# Design review: a minibinder against HypA

The target is the hydrogenase maturation factor HypA from Bacillales, and the binder is a 71-residue minibinder.

Target sequence: MHELSIAHSLVELAMEAAENSGIKQVKALYLKLGALSGVVKEALEFSFDVVVQGTPLEGAKLIIEDVPVKVFCPDCQEARILPEPFPMRCPVCGTKTGQVLAGREMELYALEGGEENARDGVESSNCRNSSECSEEK

Starting design: QSISAEIENADPNIVVIMVYILFRDEDGDWYRLENTFRLNAIGVSPGKRRRIAERIAADLLENQRRMYMPQ

The two are predicted to dock like this:
């Protein structure tokens, strides 16, 4: 199953990135997943949960944002979200269009991690990610 | 119909995989798509980044072949 192999590659990339960036514990990976990618969200999520078992990423979550196919309809002069990737036709006027505005992307854009170093009275950020954690209090 | 992948190496911190798809729809019309896959690889060594990119590209090709070129 290709989603399993993709999940394995994402985990390997995350482990290397975390190690070399000083992240002690990965909590989440953030992924945008376009409908034109051919990757099934639920299959990838399931595969990720399997792959992380027995690794330093055990317990981490893969957070996936689905990106639907959006096209520009030249006849309507408007962006249209397609209910399914195909046919690539304006759902309003039926005109075929290859002007894809969204849905082609797959982007692993963030790695969330870090662990509190202080157990009591947390007054500052202890996040290991460069800027992903907000200052609090 | 054709499908191919290319790995772009312009930015050492980001793996970019381009998948080029030329396919024919149900009406016989041809379409050309260029799908872009971007992976934040900050902190990943160049050798591992390349190996991971090649593996992901192969997997994406097979997923997209299944989607655009069902047999």

The binder's third strand pairs with the HypA strand at M106 and L108. Its helix lies along the target's N-terminal helix and reaches the target loop at L36–G38. Binder aspartates 25, 27 and 29 face a basic patch formed by HypA R89 and K96.

All structures and outcomes here are computed, with no affinity measurements behind them. Each variant is compared with the parent, the best design so far, and its mutations are carried forward only where stated. Mutations are always in the binder, and target residues are marked as such.

## The sheet and its flanking loops

With D25W+D27Q, predicted affinity falls sharply. In the parent, both aspartates form salt bridges with HypA K96, and D27 also pairs with target R89. The variant cannot be placed reliably, plausibly because it loses two charges that complement this patch.

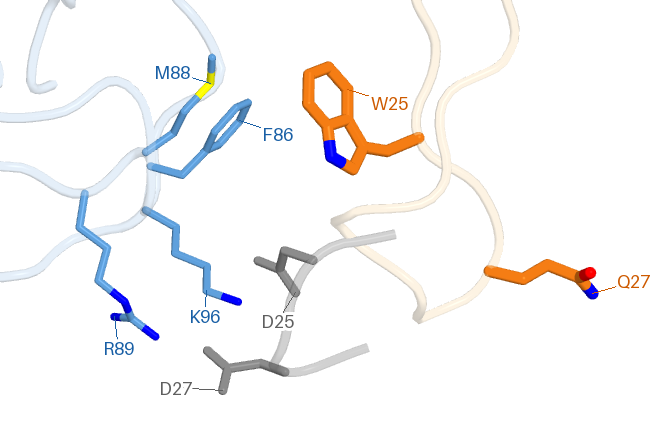
D25W+D27Q laid onto the parent's pose, with old side chains gray, new ones orange, and HypA F86, M88, R89 and K96 blue. Here and below, any dashes link polar atoms that lie close in one sampled model; the text follows the consensus of the predictions, so the two can differ.

Y31W+Y68F is disfavored by the calculation. On strand 3, W31 keeps the contact with HypA M88 and adds target K96, T97 and G98. On the helix, F68 still packs but lacks the hydroxyl that bonded to the backbone of HypA L36. That loss may outweigh the added surface.

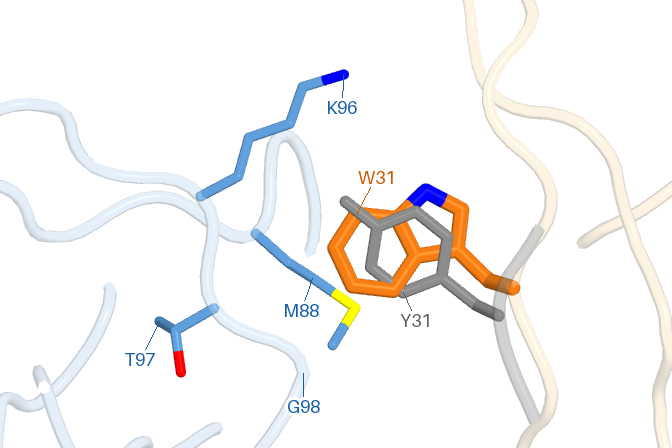
Y31W beside HypA M88, K96, T97 and G98.

T36M+V44K is predicted to be strongly deleterious. The parent's T36 only grazes the target strand, whereas loop residue V44 rests against HypA L13, E16 and A17. Lysine may suit that partly nonpolar site poorly, but no dependable complex emerges, and neither mutation is tested alone.

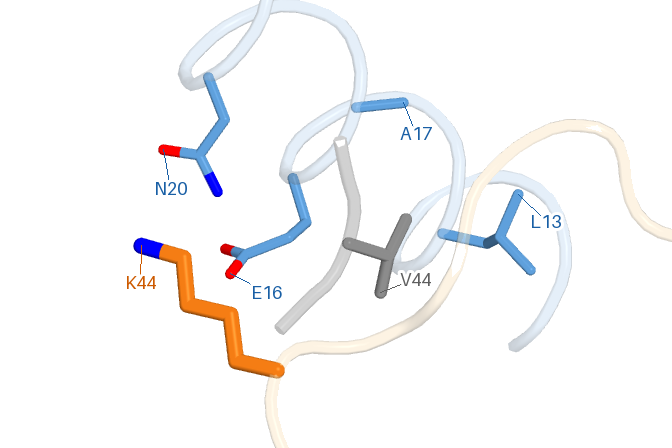
V44K laid onto the parent's pose, near HypA L13, E16, A17 and N20.

Predicted affinity falls with F37Y. The ring still lies against HypA S37 and M106, and its hydroxyl gains a hydrogen bond to the target S37 backbone. Elsewhere, N40 leaves HypA Y109 and S45 loses a hydrogen bond to target E16, suggesting that accommodating the hydroxyl shifts the binder.

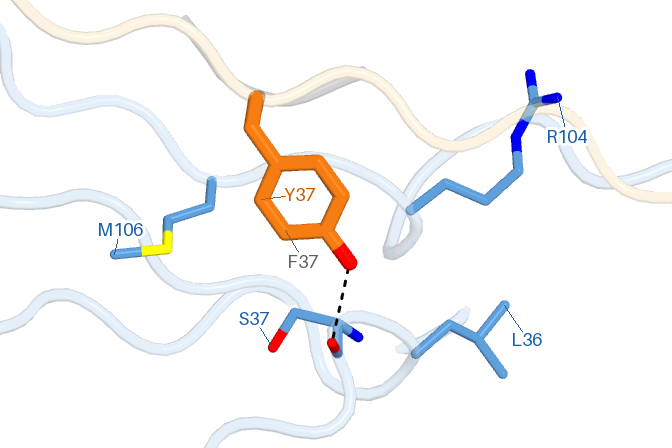
F37Y among HypA L36, S37, R104 and M106.

The calculation strongly disfavors N40V+V44N. In the parent, N40 pairs with the backbone of HypA L108 and touches target Y109, while V44 meets the target helix. The variant has no convincing binding mode. Valine could keep the backbone pairing, so suspicion leans toward the polar residue at 44.

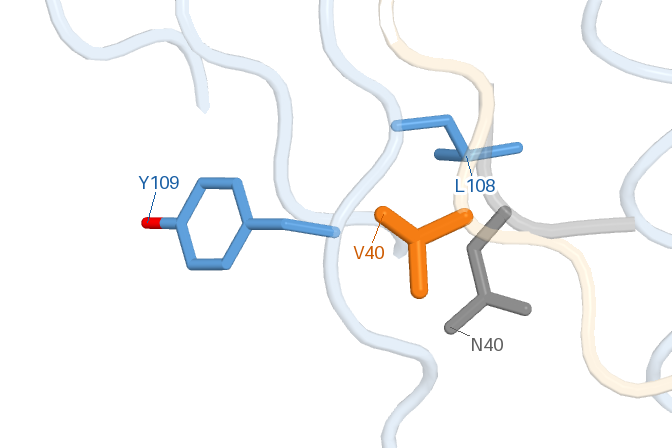
N40V next to HypA L108 and Y109.

## Nonpolar contacts at the center and edges

L39H+L60V brings a large fall in predicted affinity. L39 lies against HypA L108; histidine also reaches target L10, L13 and M106 and bonds to the L108 backbone. V60 loses the leucine's faint contacts. Burying a polar ring among nonpolar side chains may cost more than the new contacts return.

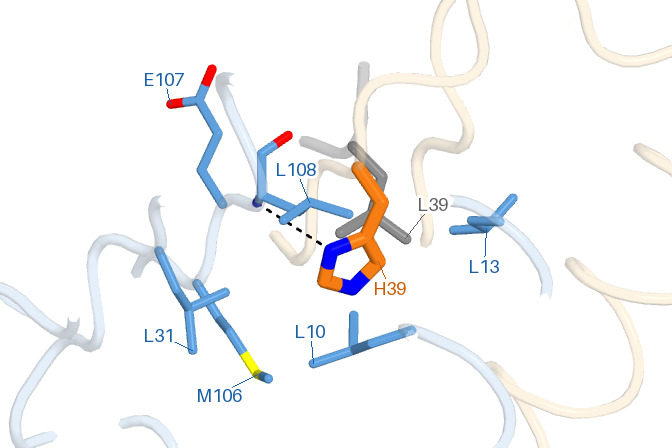
L39H surrounded by HypA residues including L10, L13, M106 and L108.

L39K alone is also predicted to be highly deleterious. Leucine's packing against HypA L108 gives way to a complex too uncertain to interpret. Together with the histidine variant, this suggests that the site needs a nonpolar side chain.

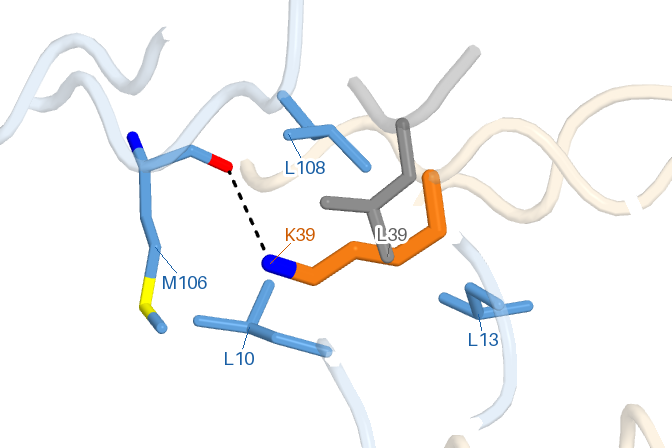
L39K with HypA L10, L13, M106 and L108.

Predicted affinity drops steeply with M67N. Near the end of the binder helix, methionine spans HypA L36, G38, P85 and F86, whereas asparagine merely brushes target S37 and G38. It is probably too short and polar to bridge the two loops.

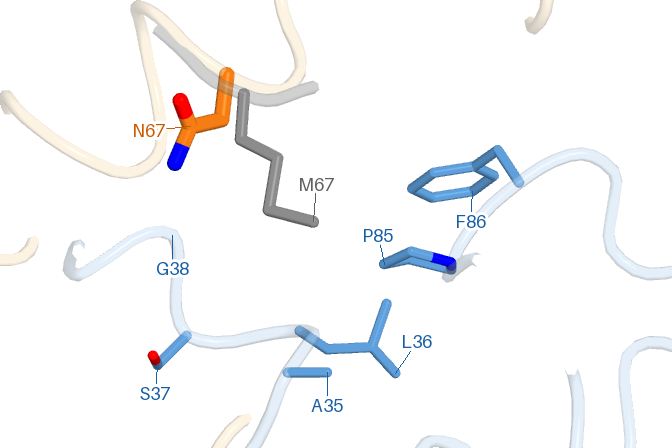
M67N near HypA A35–G38, P85 and F86.

F23Q+I42V is heavily disfavored by the calculation. F23, on strand 2, sits against HypA F86, while loop residue I42 only skims target A17 and S21. Losing the aromatic contact is the likelier cause, though the variant offers no trustworthy structure to check.

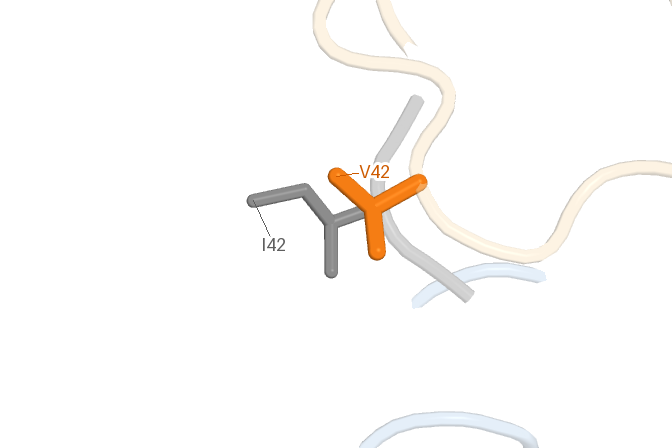
I42V, with no target residue close enough to be drawn.

## The helix face and neighboring positions

With E34R+Q64N, predicted affinity rises, and this variant becomes the parent. R34 loses the backbone hydrogen bond that E34 made to HypA R104. The shorter N64 keeps glutamine's bond to the target S37 backbone but not its packing. These contacts do not explain the gain.

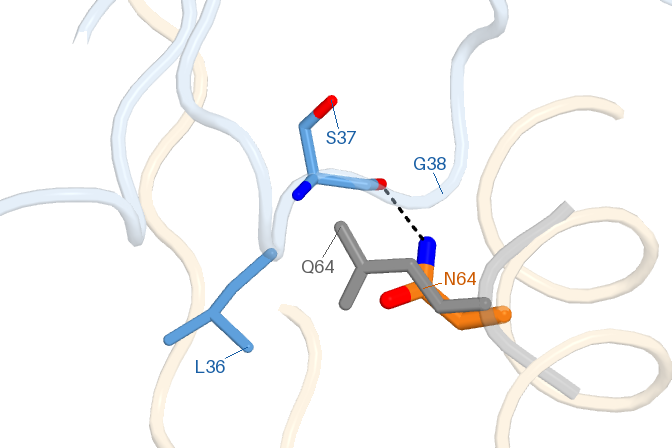
Q64N beside HypA L36, S37 and G38.

I56V is predicted to be beneficial and is carried forward. Isoleucine presses on HypA S9, which valine scarcely reaches. L39 gains contact with target L10, although V44 and S45 lose some contact with the target helix. Trimming the side chain may let the center of the interface settle differently.

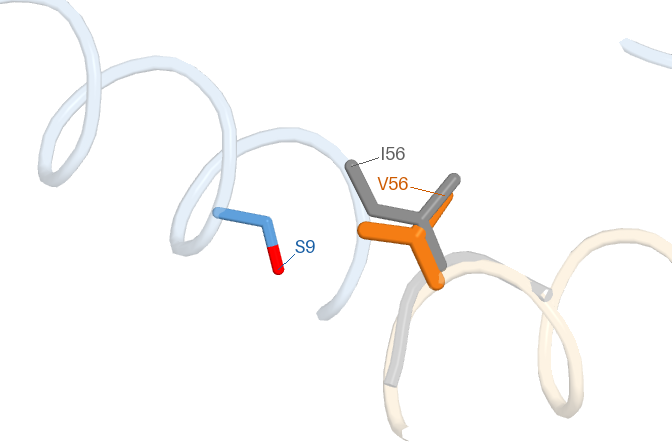
I56V opposite HypA S9.

For V44H+E62Y, predicted affinity falls a long way. Y62 touches HypA H2 as glutamate did, but position 44 trades target E16 for N20. G43 loses its backbone bond to that asparagine, and L39 and N63 also lose contacts. Histidine may displace the loop, though a contribution from Y62 cannot be excluded.

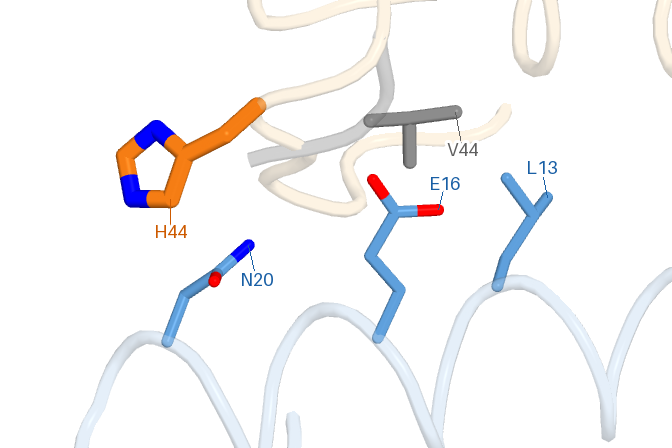
V44H near HypA L13, E16 and N20.

The calculation favors N40L+V56L, which becomes the parent. L40 retains the backbone pairing with HypA L108 and adds packing against target Y109 and A110. L56 reaches HypA I6 and S9, where valine made little contact, and L39 gains target M106. Fuller nonpolar packing is a reasonable explanation, but the credit belongs to the pair.

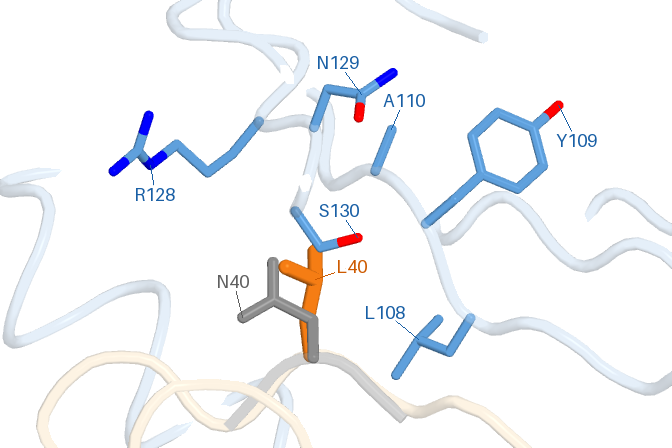
N40L with HypA L108–A110 and R128–S130.

## Around the strand pairing and the charged rim

F37W is predicted to be severely deleterious. The larger ring keeps HypA M106 but exchanges target S37 for V39, and binder L39 loses target L10 and M106. Since tyrosine is also disfavored, the site seems to have little tolerance for a side chain larger than phenylalanine.

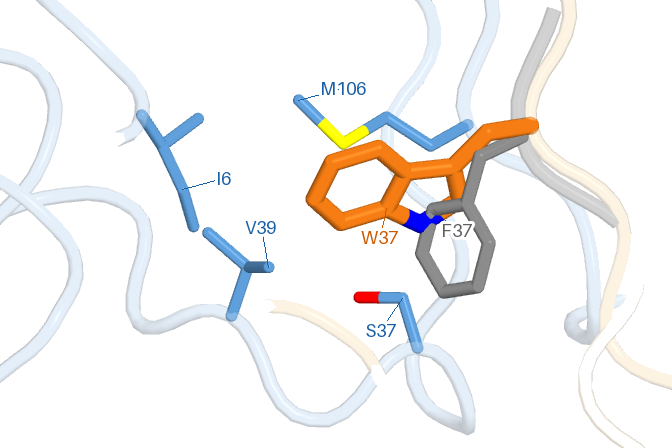
F37W among HypA I6, S37, V39 and M106.

R55Q leaves predicted affinity essentially unchanged, so the parent keeps arginine. A hydrogen bond to HypA S9 and a salt bridge with target E12 give way to a hydrogen bond with target S5. This helix position apparently accepts alternative polar contacts.

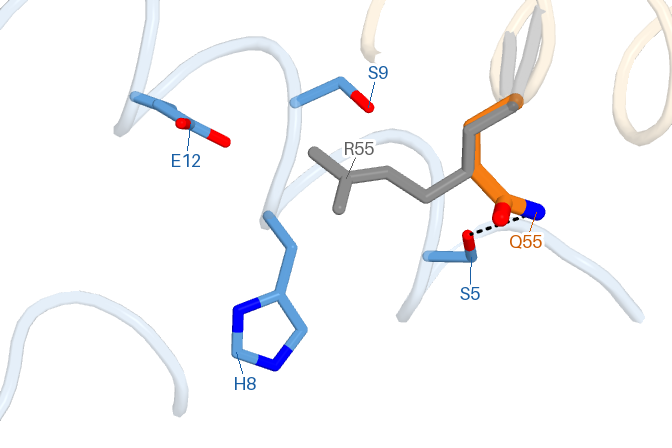
R55Q facing HypA S5, H8, S9 and E12.

L40P is predicted to be neutral and is not retained. Proline, which has no backbone NH, still touches HypA L108 but loses the hydrogen bond to it and the packing on target Y109 and A110. A new salt bridge from K48 to HypA E12 may compensate.

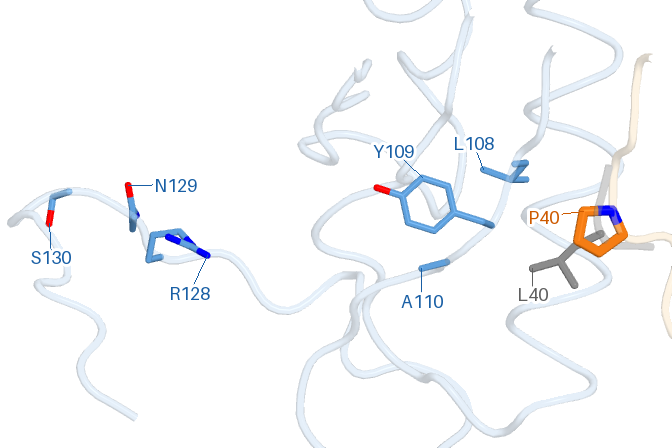
L40P with HypA L108–A110 and R128–S130.

The calculation is indifferent to D29E+Y31W, and the parent stands. E29 preserves the salt bridge with HypA K96, while W31 adds target T97 and G98 to the M88 contact. This hints that Y68F drove the earlier Y31W+Y68F loss, although both the parent and the partner mutation differ.

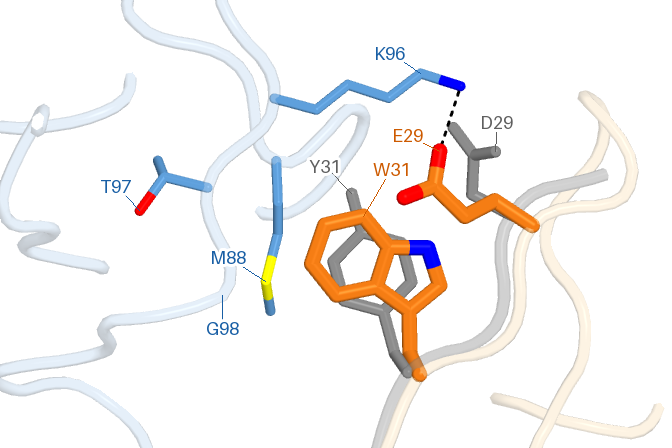
D29E+Y31W beside HypA M88, K96, T97 and G98.

## The whole interface

The best design is the starting sequence with E34R+N40L+I56L+Q64N. The calculation favors it strongly over the start, and its interface is predicted with confidence.

Final sequence: QSISAEIENADPNIVVIMVYILFRDEDGDWYRLRNTFRLLAIGVSPGKRRRIAERLAADLLENNRRMYMPQ

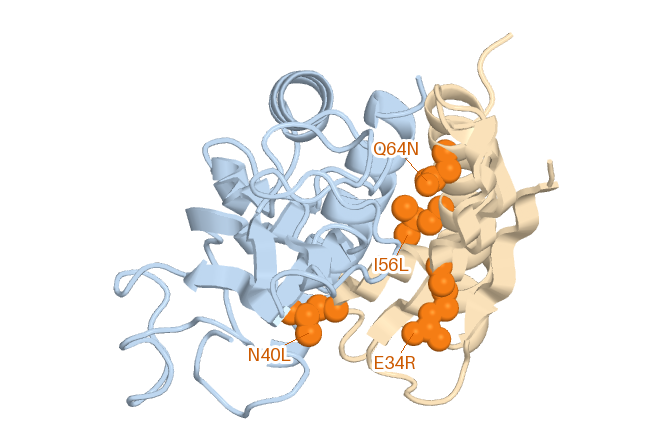
The final complex, with HypA pale blue, the binder pale orange and side chains that differ from the start as orange spheres.

The predictions favor a binder that pairs strand residues 36–40 with HypA R104–L108 and supports that pairing with well-fitted nonpolar side chains: phenylalanine at 37 and leucine at 39. Leucines at 40 and 56 are favored together, though 40 also tolerates proline. At the target loops, the preference is for a long nonpolar residue at 67. Paired mutations give less direct support to an aromatic at 23, a small nonpolar residue at 44, tyrosine at 68, R34 with N64, and acids at 25 and 27 facing HypA R89 and K96. Positions 29, 31 and 55 appear to allow some latitude.

The predictions argue against polar or charged residues at 39 and probably 44, larger side chains at 37, a short polar residue at 67, and stripping the acidic loop of its charge. An added contact or hydrogen bond does not by itself raise predicted affinity, particularly when neighboring contacts are lost.